# Substitutions in a minibinder against ThsB'

Our target is the probable bacterial 3' cyclic ADP-D-ribose synthase ThsB'.

Target sequence: MTLFTENDLLNNSYKSIQKSYHFSENQAAKNILEQAYKNYDKNKIYDIFLSHSFLDARKILGLKNYIEGLGYSVYVDWIEDKQLDRSKVSKETAGILRERMQSCKSLFFAISENSDHSLWMPWELGYFDGIKQKVAILPVLKSSYDDSYNGQEYLGLYPYVAKGTIINSTQEEIWIHSSQKQYVRFRNWLQQN

Starting minibinder: QSLREMMQEFFFEYRGEARKDLRKEFEENPGLSDEERREARRKIKIKYFDKQFDKLFDKLEKQ

Every structure and outcome here is a model's prediction, untested by experiment.

## Leucine in place of Ile46

With leucine in place of the binder's Ile46, binding probably improves. Both side chains reach from helix 2 to the target's Tyr127, Gly130 and Ile131, while the binder's Lys45 now also packs against target Asp129. Leucine branches farther from the backbone and may fit this nonpolar patch better. This mutant becomes the parent sequence, the design we build on and compare against.

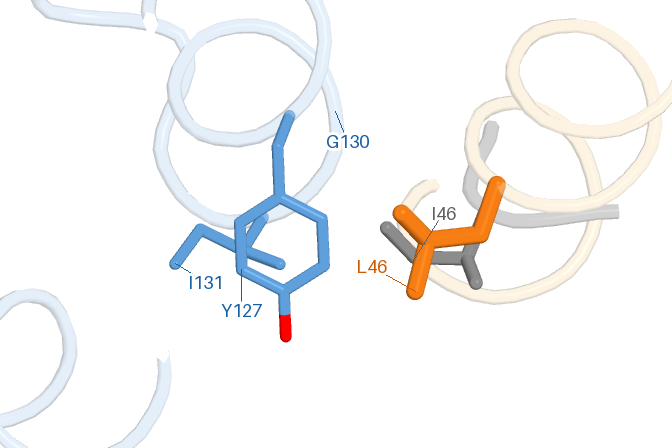
Leucine in place of binder Ile46, with the old side chain gray, the new one orange, and target Tyr127, Gly130 and Ile131 blue. The close-ups each come from a single predicted structure, whose polar contacts are dashed; the text counts only contacts that most of the models share.

## Methionine in place of Arg4, serine in place of Met7

Our verdict on this pair is that it probably makes a better binder. In helix 1, Arg4 hydrogen-bonds to target Gln152, whereas Met4 lies against target His117, Glu153 and Tyr154. The small Ser7 keeps only Met7's contact with target Pro122, so position 4 seems to take over His117 and Tyr154. We cannot divide the credit here, and both substitutions go forward.

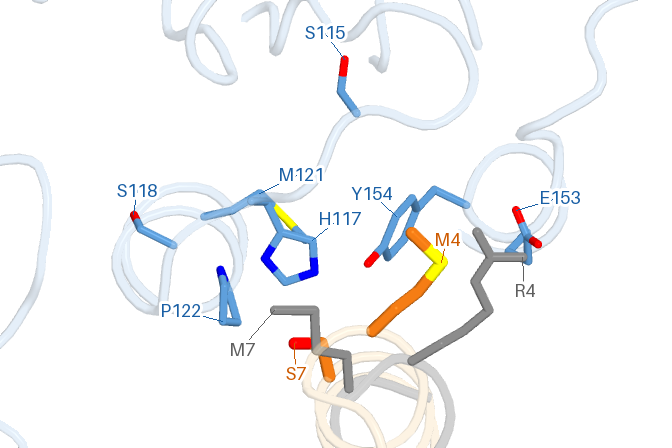
Methionine and serine at binder positions 4 and 7, with target His117, Pro122, Glu153 and Tyr154.

## Leucine in place of Gln8

This mutant's engagement with the target likely fades sharply. Gln8, in helix 1, rests against target Glu153; with leucine, the model finds no convincing way to seat the binder. A purely nonpolar side chain may be a poor neighbor for that acidic residue. We keep glutamine.

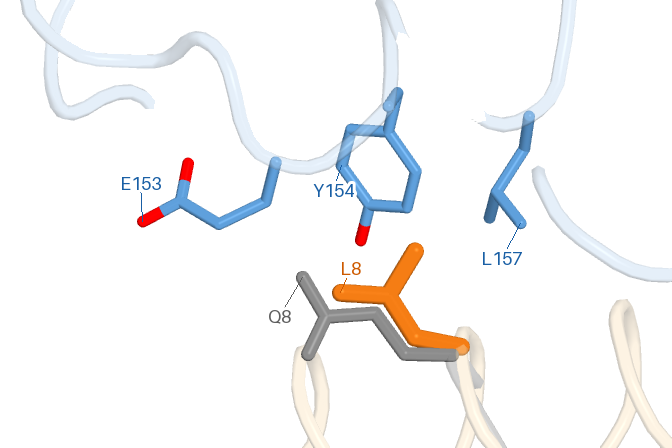
Leucine in place of binder Gln8, overlaid on the parent's pose, with target Glu153, Tyr154 and Leu157.

## Tyrosine in place of Lys45, valine in place of Phe53

Here the affinity is estimated to be far below that of the parent sequence. In helix 2, Lys45 forms a salt bridge with target Asp129 and hydrogen-bonds to its backbone; tyrosine instead leans on target Tyr127 and Gly130. Phe53 covers target Leu119, Pro122 and Trp123, but valine meets target Ala94 as the whole binder shifts. Losing either the charge pair or the broad ring could be responsible, and neither substitution stays.

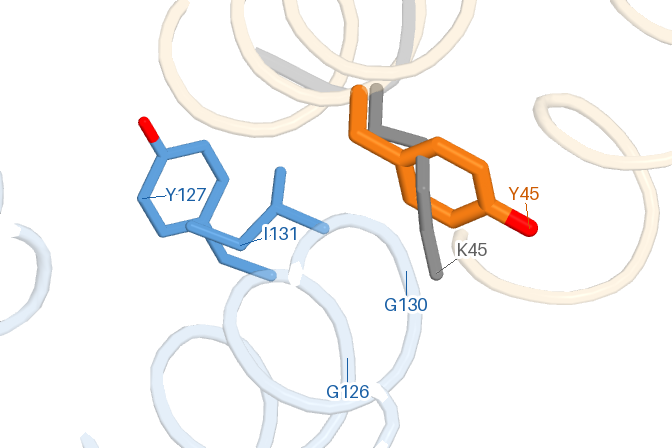
Tyrosine in place of binder Lys45, with the parent overlaid on the mutant's pose, near target Tyr127 and Gly130.

## Phenylalanine in place of Met4, methionine in place of Arg42

Given these two substitutions, the model expects greatly diminished binding. In the parent sequence, Met4 touches target His117, Glu153 and Tyr154, and Arg42, in helix 2, touches target Ile131. The mutant has no reliable placement. Perhaps a rigid ring cannot settle where flexible methionine does, but we cannot separate the two changes, and we drop both.

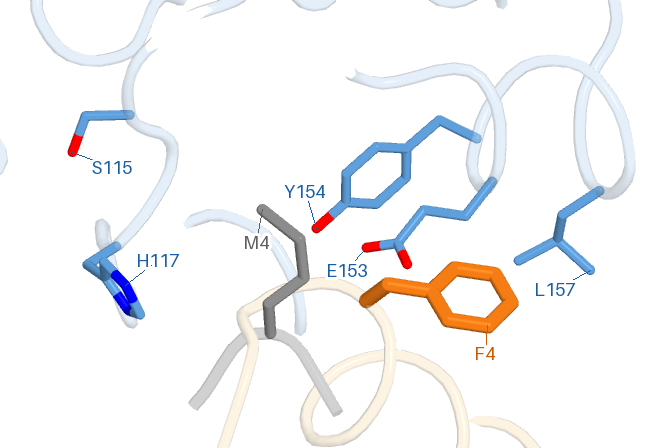
Phenylalanine in place of binder Met4, with target His117, Glu153 and Tyr154.

## Leucine in place of Phe11, arginine in place of Phe12

For the complex, this helix 1 pair is predicted to enhance affinity. Phe11 touches target Pro122, Leu125, Gly126, Tyr154, Leu157 and Tyr158, and leucine retains just Leu125 and Leu157. Phe12 has no consistent partner, while arginine reaches target Leu157. So broader contact need not be better: leucine may fit more easily, or arginine may suit a partly exposed position. Both join the parent sequence.

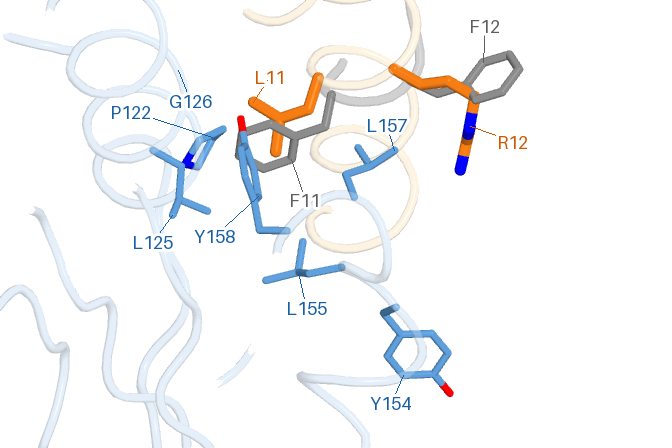
Leucine and arginine at binder positions 11 and 12, with target Leu125, Tyr154, Leu157 and Tyr158.

## Lysine in place of Arg41, leucine in place of Phe49

For this mutant, binding probably deteriorates a great deal. In helix 2, Arg41 lies against target Gln133, and Phe49 spans target Trp123, Gly126 and Tyr127. After substitution, the model cannot place the binder with confidence. Lysine preserves the charge, so we might suspect the missing ring, though this pair cannot settle the question. We take neither.

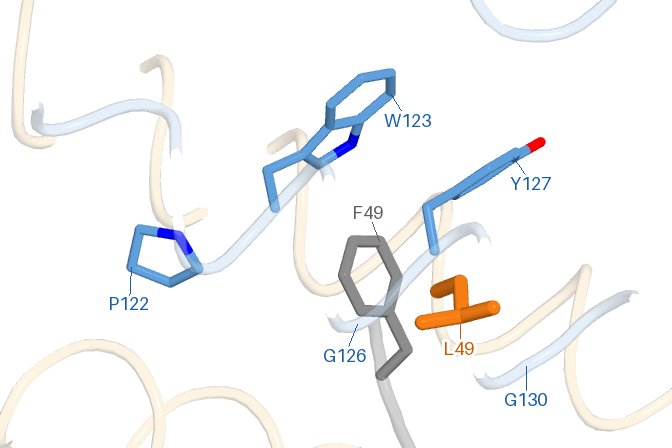
Leucine in place of binder Phe49, with target Trp123, Gly126 and Tyr127.

## Glutamine in place of Ser7, tryptophan in place of Phe49

We mark this one as probably a much worse binder. Ser7 sits against target Pro122, and Phe49 against target Trp123, Gly126 and Tyr127. Both replacements are larger, and no dependable binding arrangement emerges. Crowding at either site is plausible, so aromatic character at position 49 is no guarantee. The parent sequence stands.

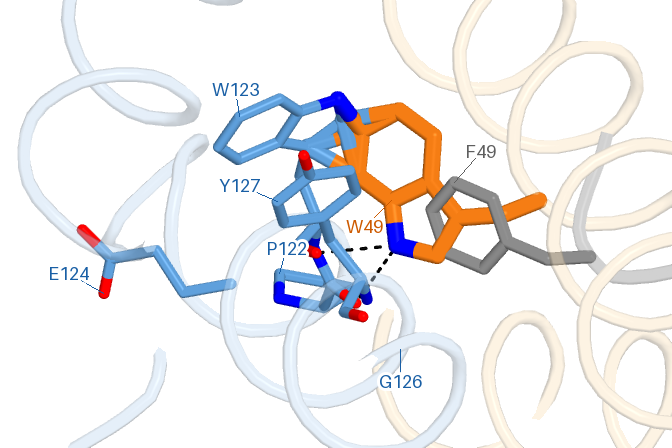
Tryptophan in place of binder Phe49, with target Pro122, Trp123, Gly126 and Tyr127.

## Threonine in place of Ser7, tyrosine in place of Leu11

Engagement with the target likely falls away steeply in this mutant. Ser7 contacts target Pro122, and Leu11 contacts target Leu125 and Leu157, but the new complex is too uncertain to read. Threonine adds a branch beside the backbone, and tyrosine brings a hydroxyl toward nonpolar residues. Either could disturb the fit, and both are set aside.

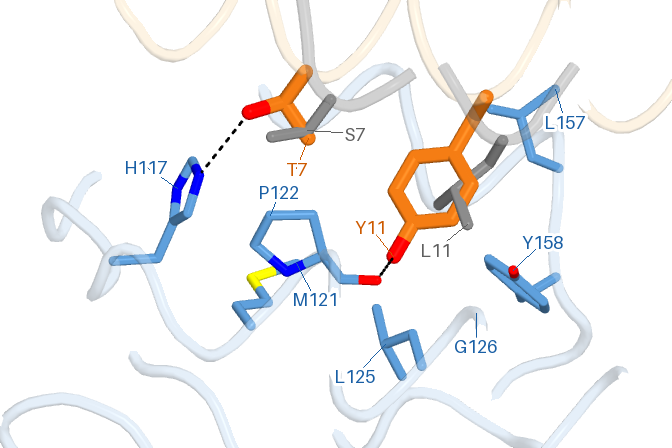
Threonine and tyrosine at binder positions 7 and 11, with target Pro122, Leu125 and Leu157.

## Tyrosine in place of Gln8, isoleucine in place of Phe10

We estimate a lower affinity than the parent sequence's. Gln8 now rests on target Tyr154; tyrosine extends to target Glu153 and Leu157 and adds a hydrogen bond with Tyr154 involving the backbone. But next door in helix 1, isoleucine loses Phe10's hold on target Pro122. The binder's Leu11, Lys45 and Phe53 also give up contacts. The gains apparently fail to cover the losses, so we keep neither substitution.

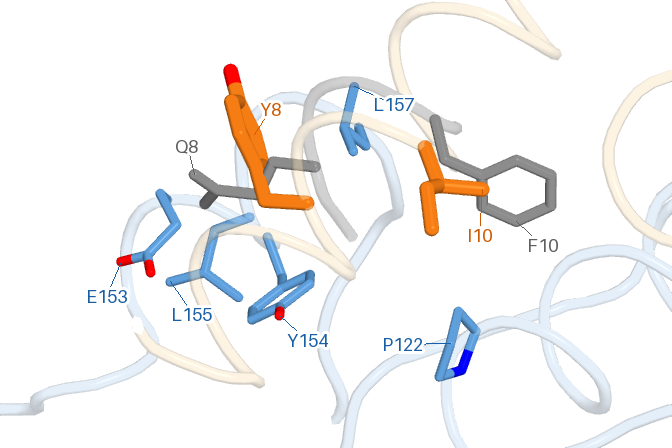
Tyrosine and isoleucine at binder positions 8 and 10, with target Pro122, Glu153, Tyr154 and Leu157.

## Asparagine in place of Leu3, lysine in place of Gln8

With this pair, the model expects weaker binding. Leu3, near the start of helix 1, meets target Ser118, while asparagine only grazes target Asp116 and His117. Lys8 keeps target Tyr154 and gains a hydrogen bond to the backbone of target Glu153. Yet binder Leu11 and Phe53 lose target Leu157 and Leu119, respectively, and binder Lys45 loses its backbone hydrogen bond. Those distant losses may outweigh the local gain, and the parent sequence stays.

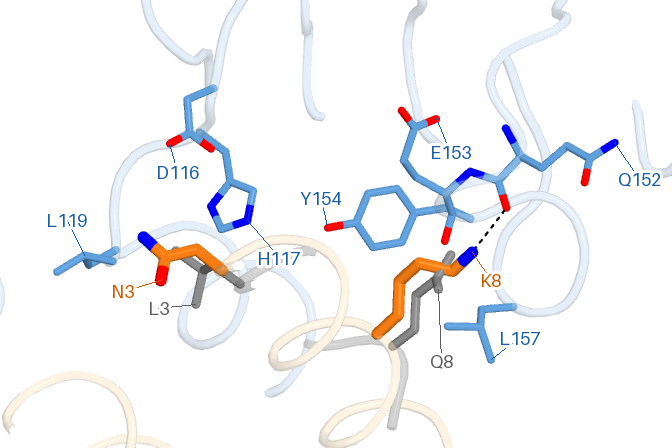
Asparagine and lysine at binder positions 3 and 8, with target Asp116, His117, Glu153 and Tyr154.

## Arginine in place of Leu46

In the complex, this substitution is predicted to reduce affinity severely. Leucine's packing against target Tyr127, Gly130 and Ile131 disappears, and the new positive charge lands near target Arg98. Repulsion and lost nonpolar contact are the likely reasons, consistent with isoleucine and leucine both being accommodated here. We keep leucine.

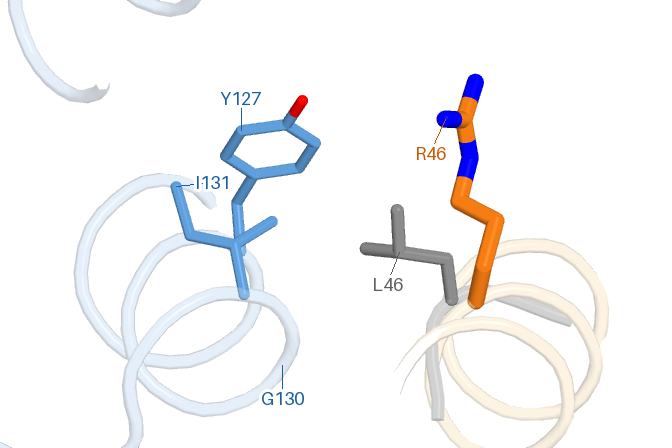
Arginine in place of binder Leu46, with target Tyr127, Gly130 and Ile131.

## Arginine in place of Met4

When arginine returns to position 4, binding probably remains about the same. Methionine contacts target His117, Met121 and Tyr154; arginine keeps His117 and forms a salt bridge with target Glu153. Packing and charge pairing seem to trade evenly, which hints that Ser7 mattered in our earlier gain, although the surrounding sequence has since changed. Methionine stays.

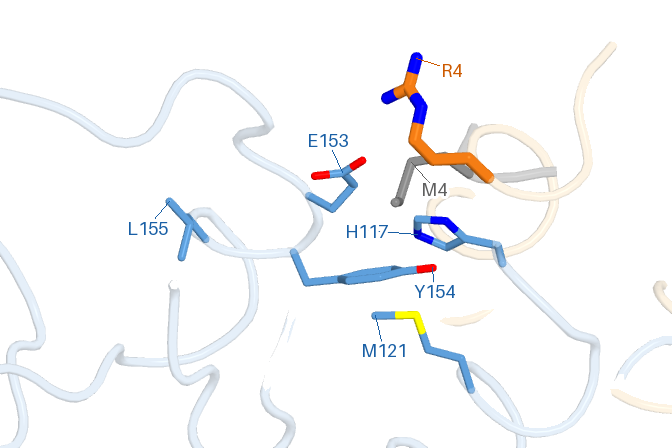
Arginine in place of binder Met4, with target His117, Met121, Glu153 and Tyr154.

## Aspartate in place of Arg12, threonine in place of Arg42

Our reading here is that the change is probably neutral. Asp12 still touches target Leu157, and Thr42 still touches target Ile131. We have reversed one charge and removed another, so neither site appears to need a positive side chain. With no predicted gain, we retain both arginines.

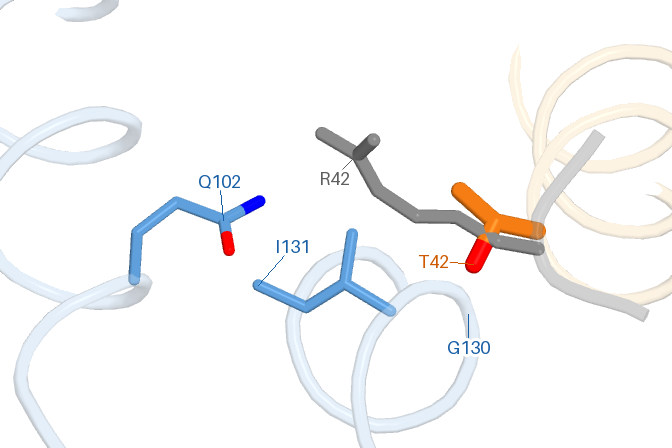
Threonine in place of binder Arg42, with target Gln102, Gly130 and Ile131.

## Isoleucine in place of Phe10

This mutant's hold on the target likely weakens greatly. Phe10 packs against target Pro122, while isoleucine finds no lasting contact. Binder Leu11 picks up that proline, but binder Leu56 loses it, and binder Phe53 leaves target Leu119. Aromatic rings pack well against proline, and this one may also steady helix 2. The milder loss alongside Tyr8 suggests that tyrosine partly compensated. We keep Phe10.

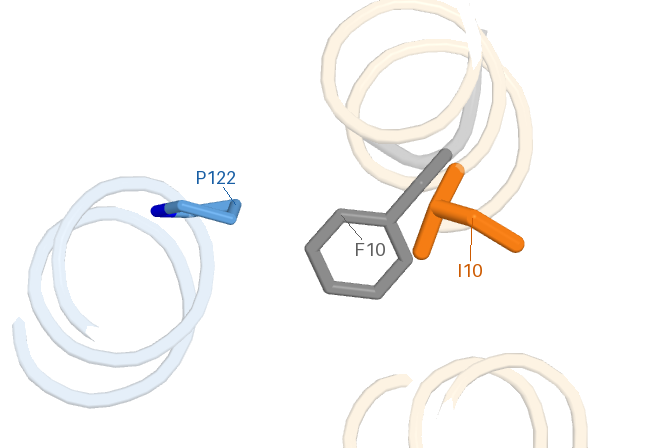
Isoleucine in place of binder Phe10, with target Pro122.

## Valine in place of Leu3, leucine in place of Phe57

Affinity here is estimated to be close to that of the parent sequence. Valine gives up Leu3's contact with target Ser118. Late in helix 2, Phe57 reaches target Lys88 and Leu119, whereas leucine merely brushes Leu119. These outlying contacts seem to contribute little, and we leave the parent sequence as it is.

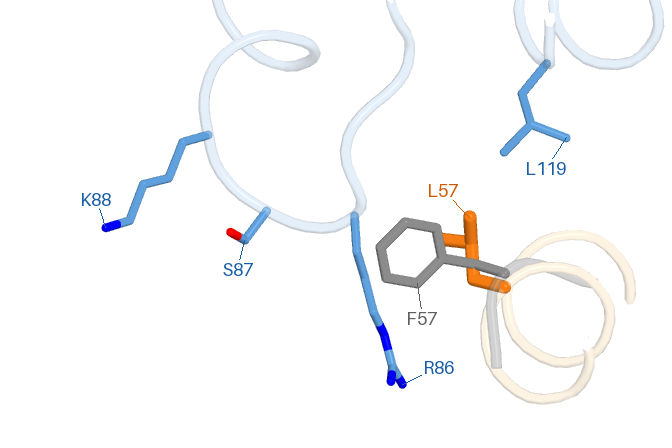
Leucine in place of binder Phe57, with target Lys88 and Leu119.

## Tyrosine in place of Gln8, glutamine in place of Tyr14

Given this pair, the model expects much poorer binding. Tyr8 again spreads from target Tyr154 to Glu153 and Leu157. Tyr14, in helix 1, packs on target Gly126 and hydrogen-bonds to the backbone of target Gly126 and Gly130; glutamine sustains none of this, and the binder shifts. Glycines leave backbone accessible to a ring and its hydroxyl, so losing Tyr14 is a plausible cause, though not an isolated one. Neither substitution is adopted.

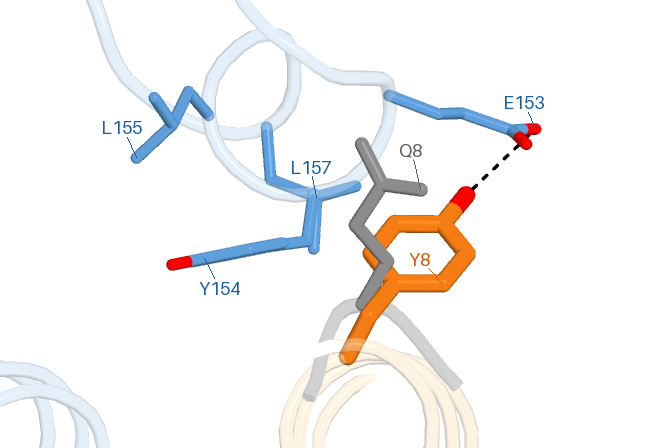
Tyrosine in place of binder Gln8, with target Glu153, Tyr154 and Leu157.

## Leucine in place of Phe49

For the bound complex, this substitution is predicted to cut affinity sharply. Without Phe49 across target Trp123, Gly126 and Tyr127, the model finds no trustworthy placement. This change alone is thus enough to account for the earlier result with Lys41. A flat ring probably covers the glycine between those aromatic residues better than leucine can. Phenylalanine stays.

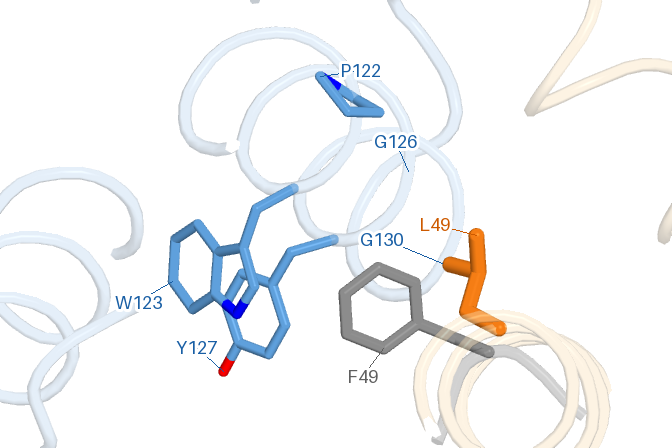
Leucine in place of binder Phe49, overlaid on the parent's pose, with target Trp123, Gly126 and Tyr127.

## What the target wants from a binder

Our best design carries Met4, Ser7, Leu11, Arg12 and Leu46. It is predicted to bind far better than the starting design, with a confidently modelled interface.

Final minibinder: QSLMEMSQEFLREYRGEARKDLRKEFEENPGLSDEERREARRKIKLKYFDKQFDKLFDKLEKQ

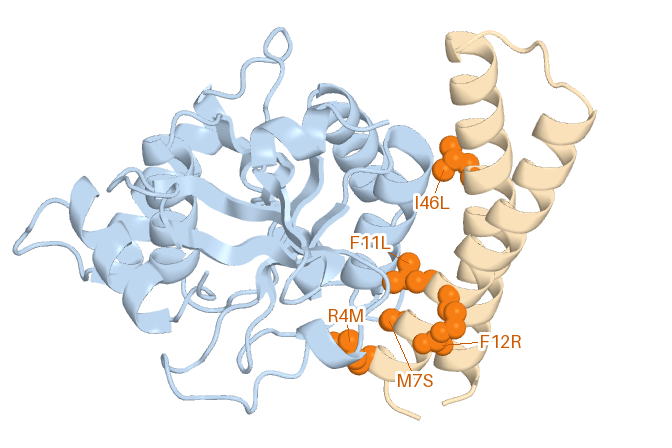
The final complex, with the target pale blue, the binder pale orange and the substituted side chains as orange spheres.

The predictions favor two helices covering the target from Leu119 to Ile131, with helix 1 also reaching Tyr154 and Leu157. Single substitutions give us the clearest advice for the binder: phenylalanine at 10 against target Pro122, phenylalanine at 49 over target Gly126, leucine at 46 beside target Ile131, and glutamine rather than leucine at 8.

Paired substitutions suggest, less firmly, a small serine at 7, leucine at 11, tyrosine at 14 for hydrogen bonds to the target's backbone, lysine at 45 for target Asp129, and phenylalanine at 53. Binder Arg15 also pairs with that aspartate, but we never vary it.

The model allows more freedom elsewhere. Binder position 4 accepts methionine or arginine, positions 12 and 42 do without positive charge, and positions 3 and 57 tolerate smaller nonpolar residues. What the predictions discourage is trading the rings at 10 and 49 for branched aliphatic side chains, bringing positive charge near target Arg98, and gaining local contacts at the expense of those across the rest of the interface.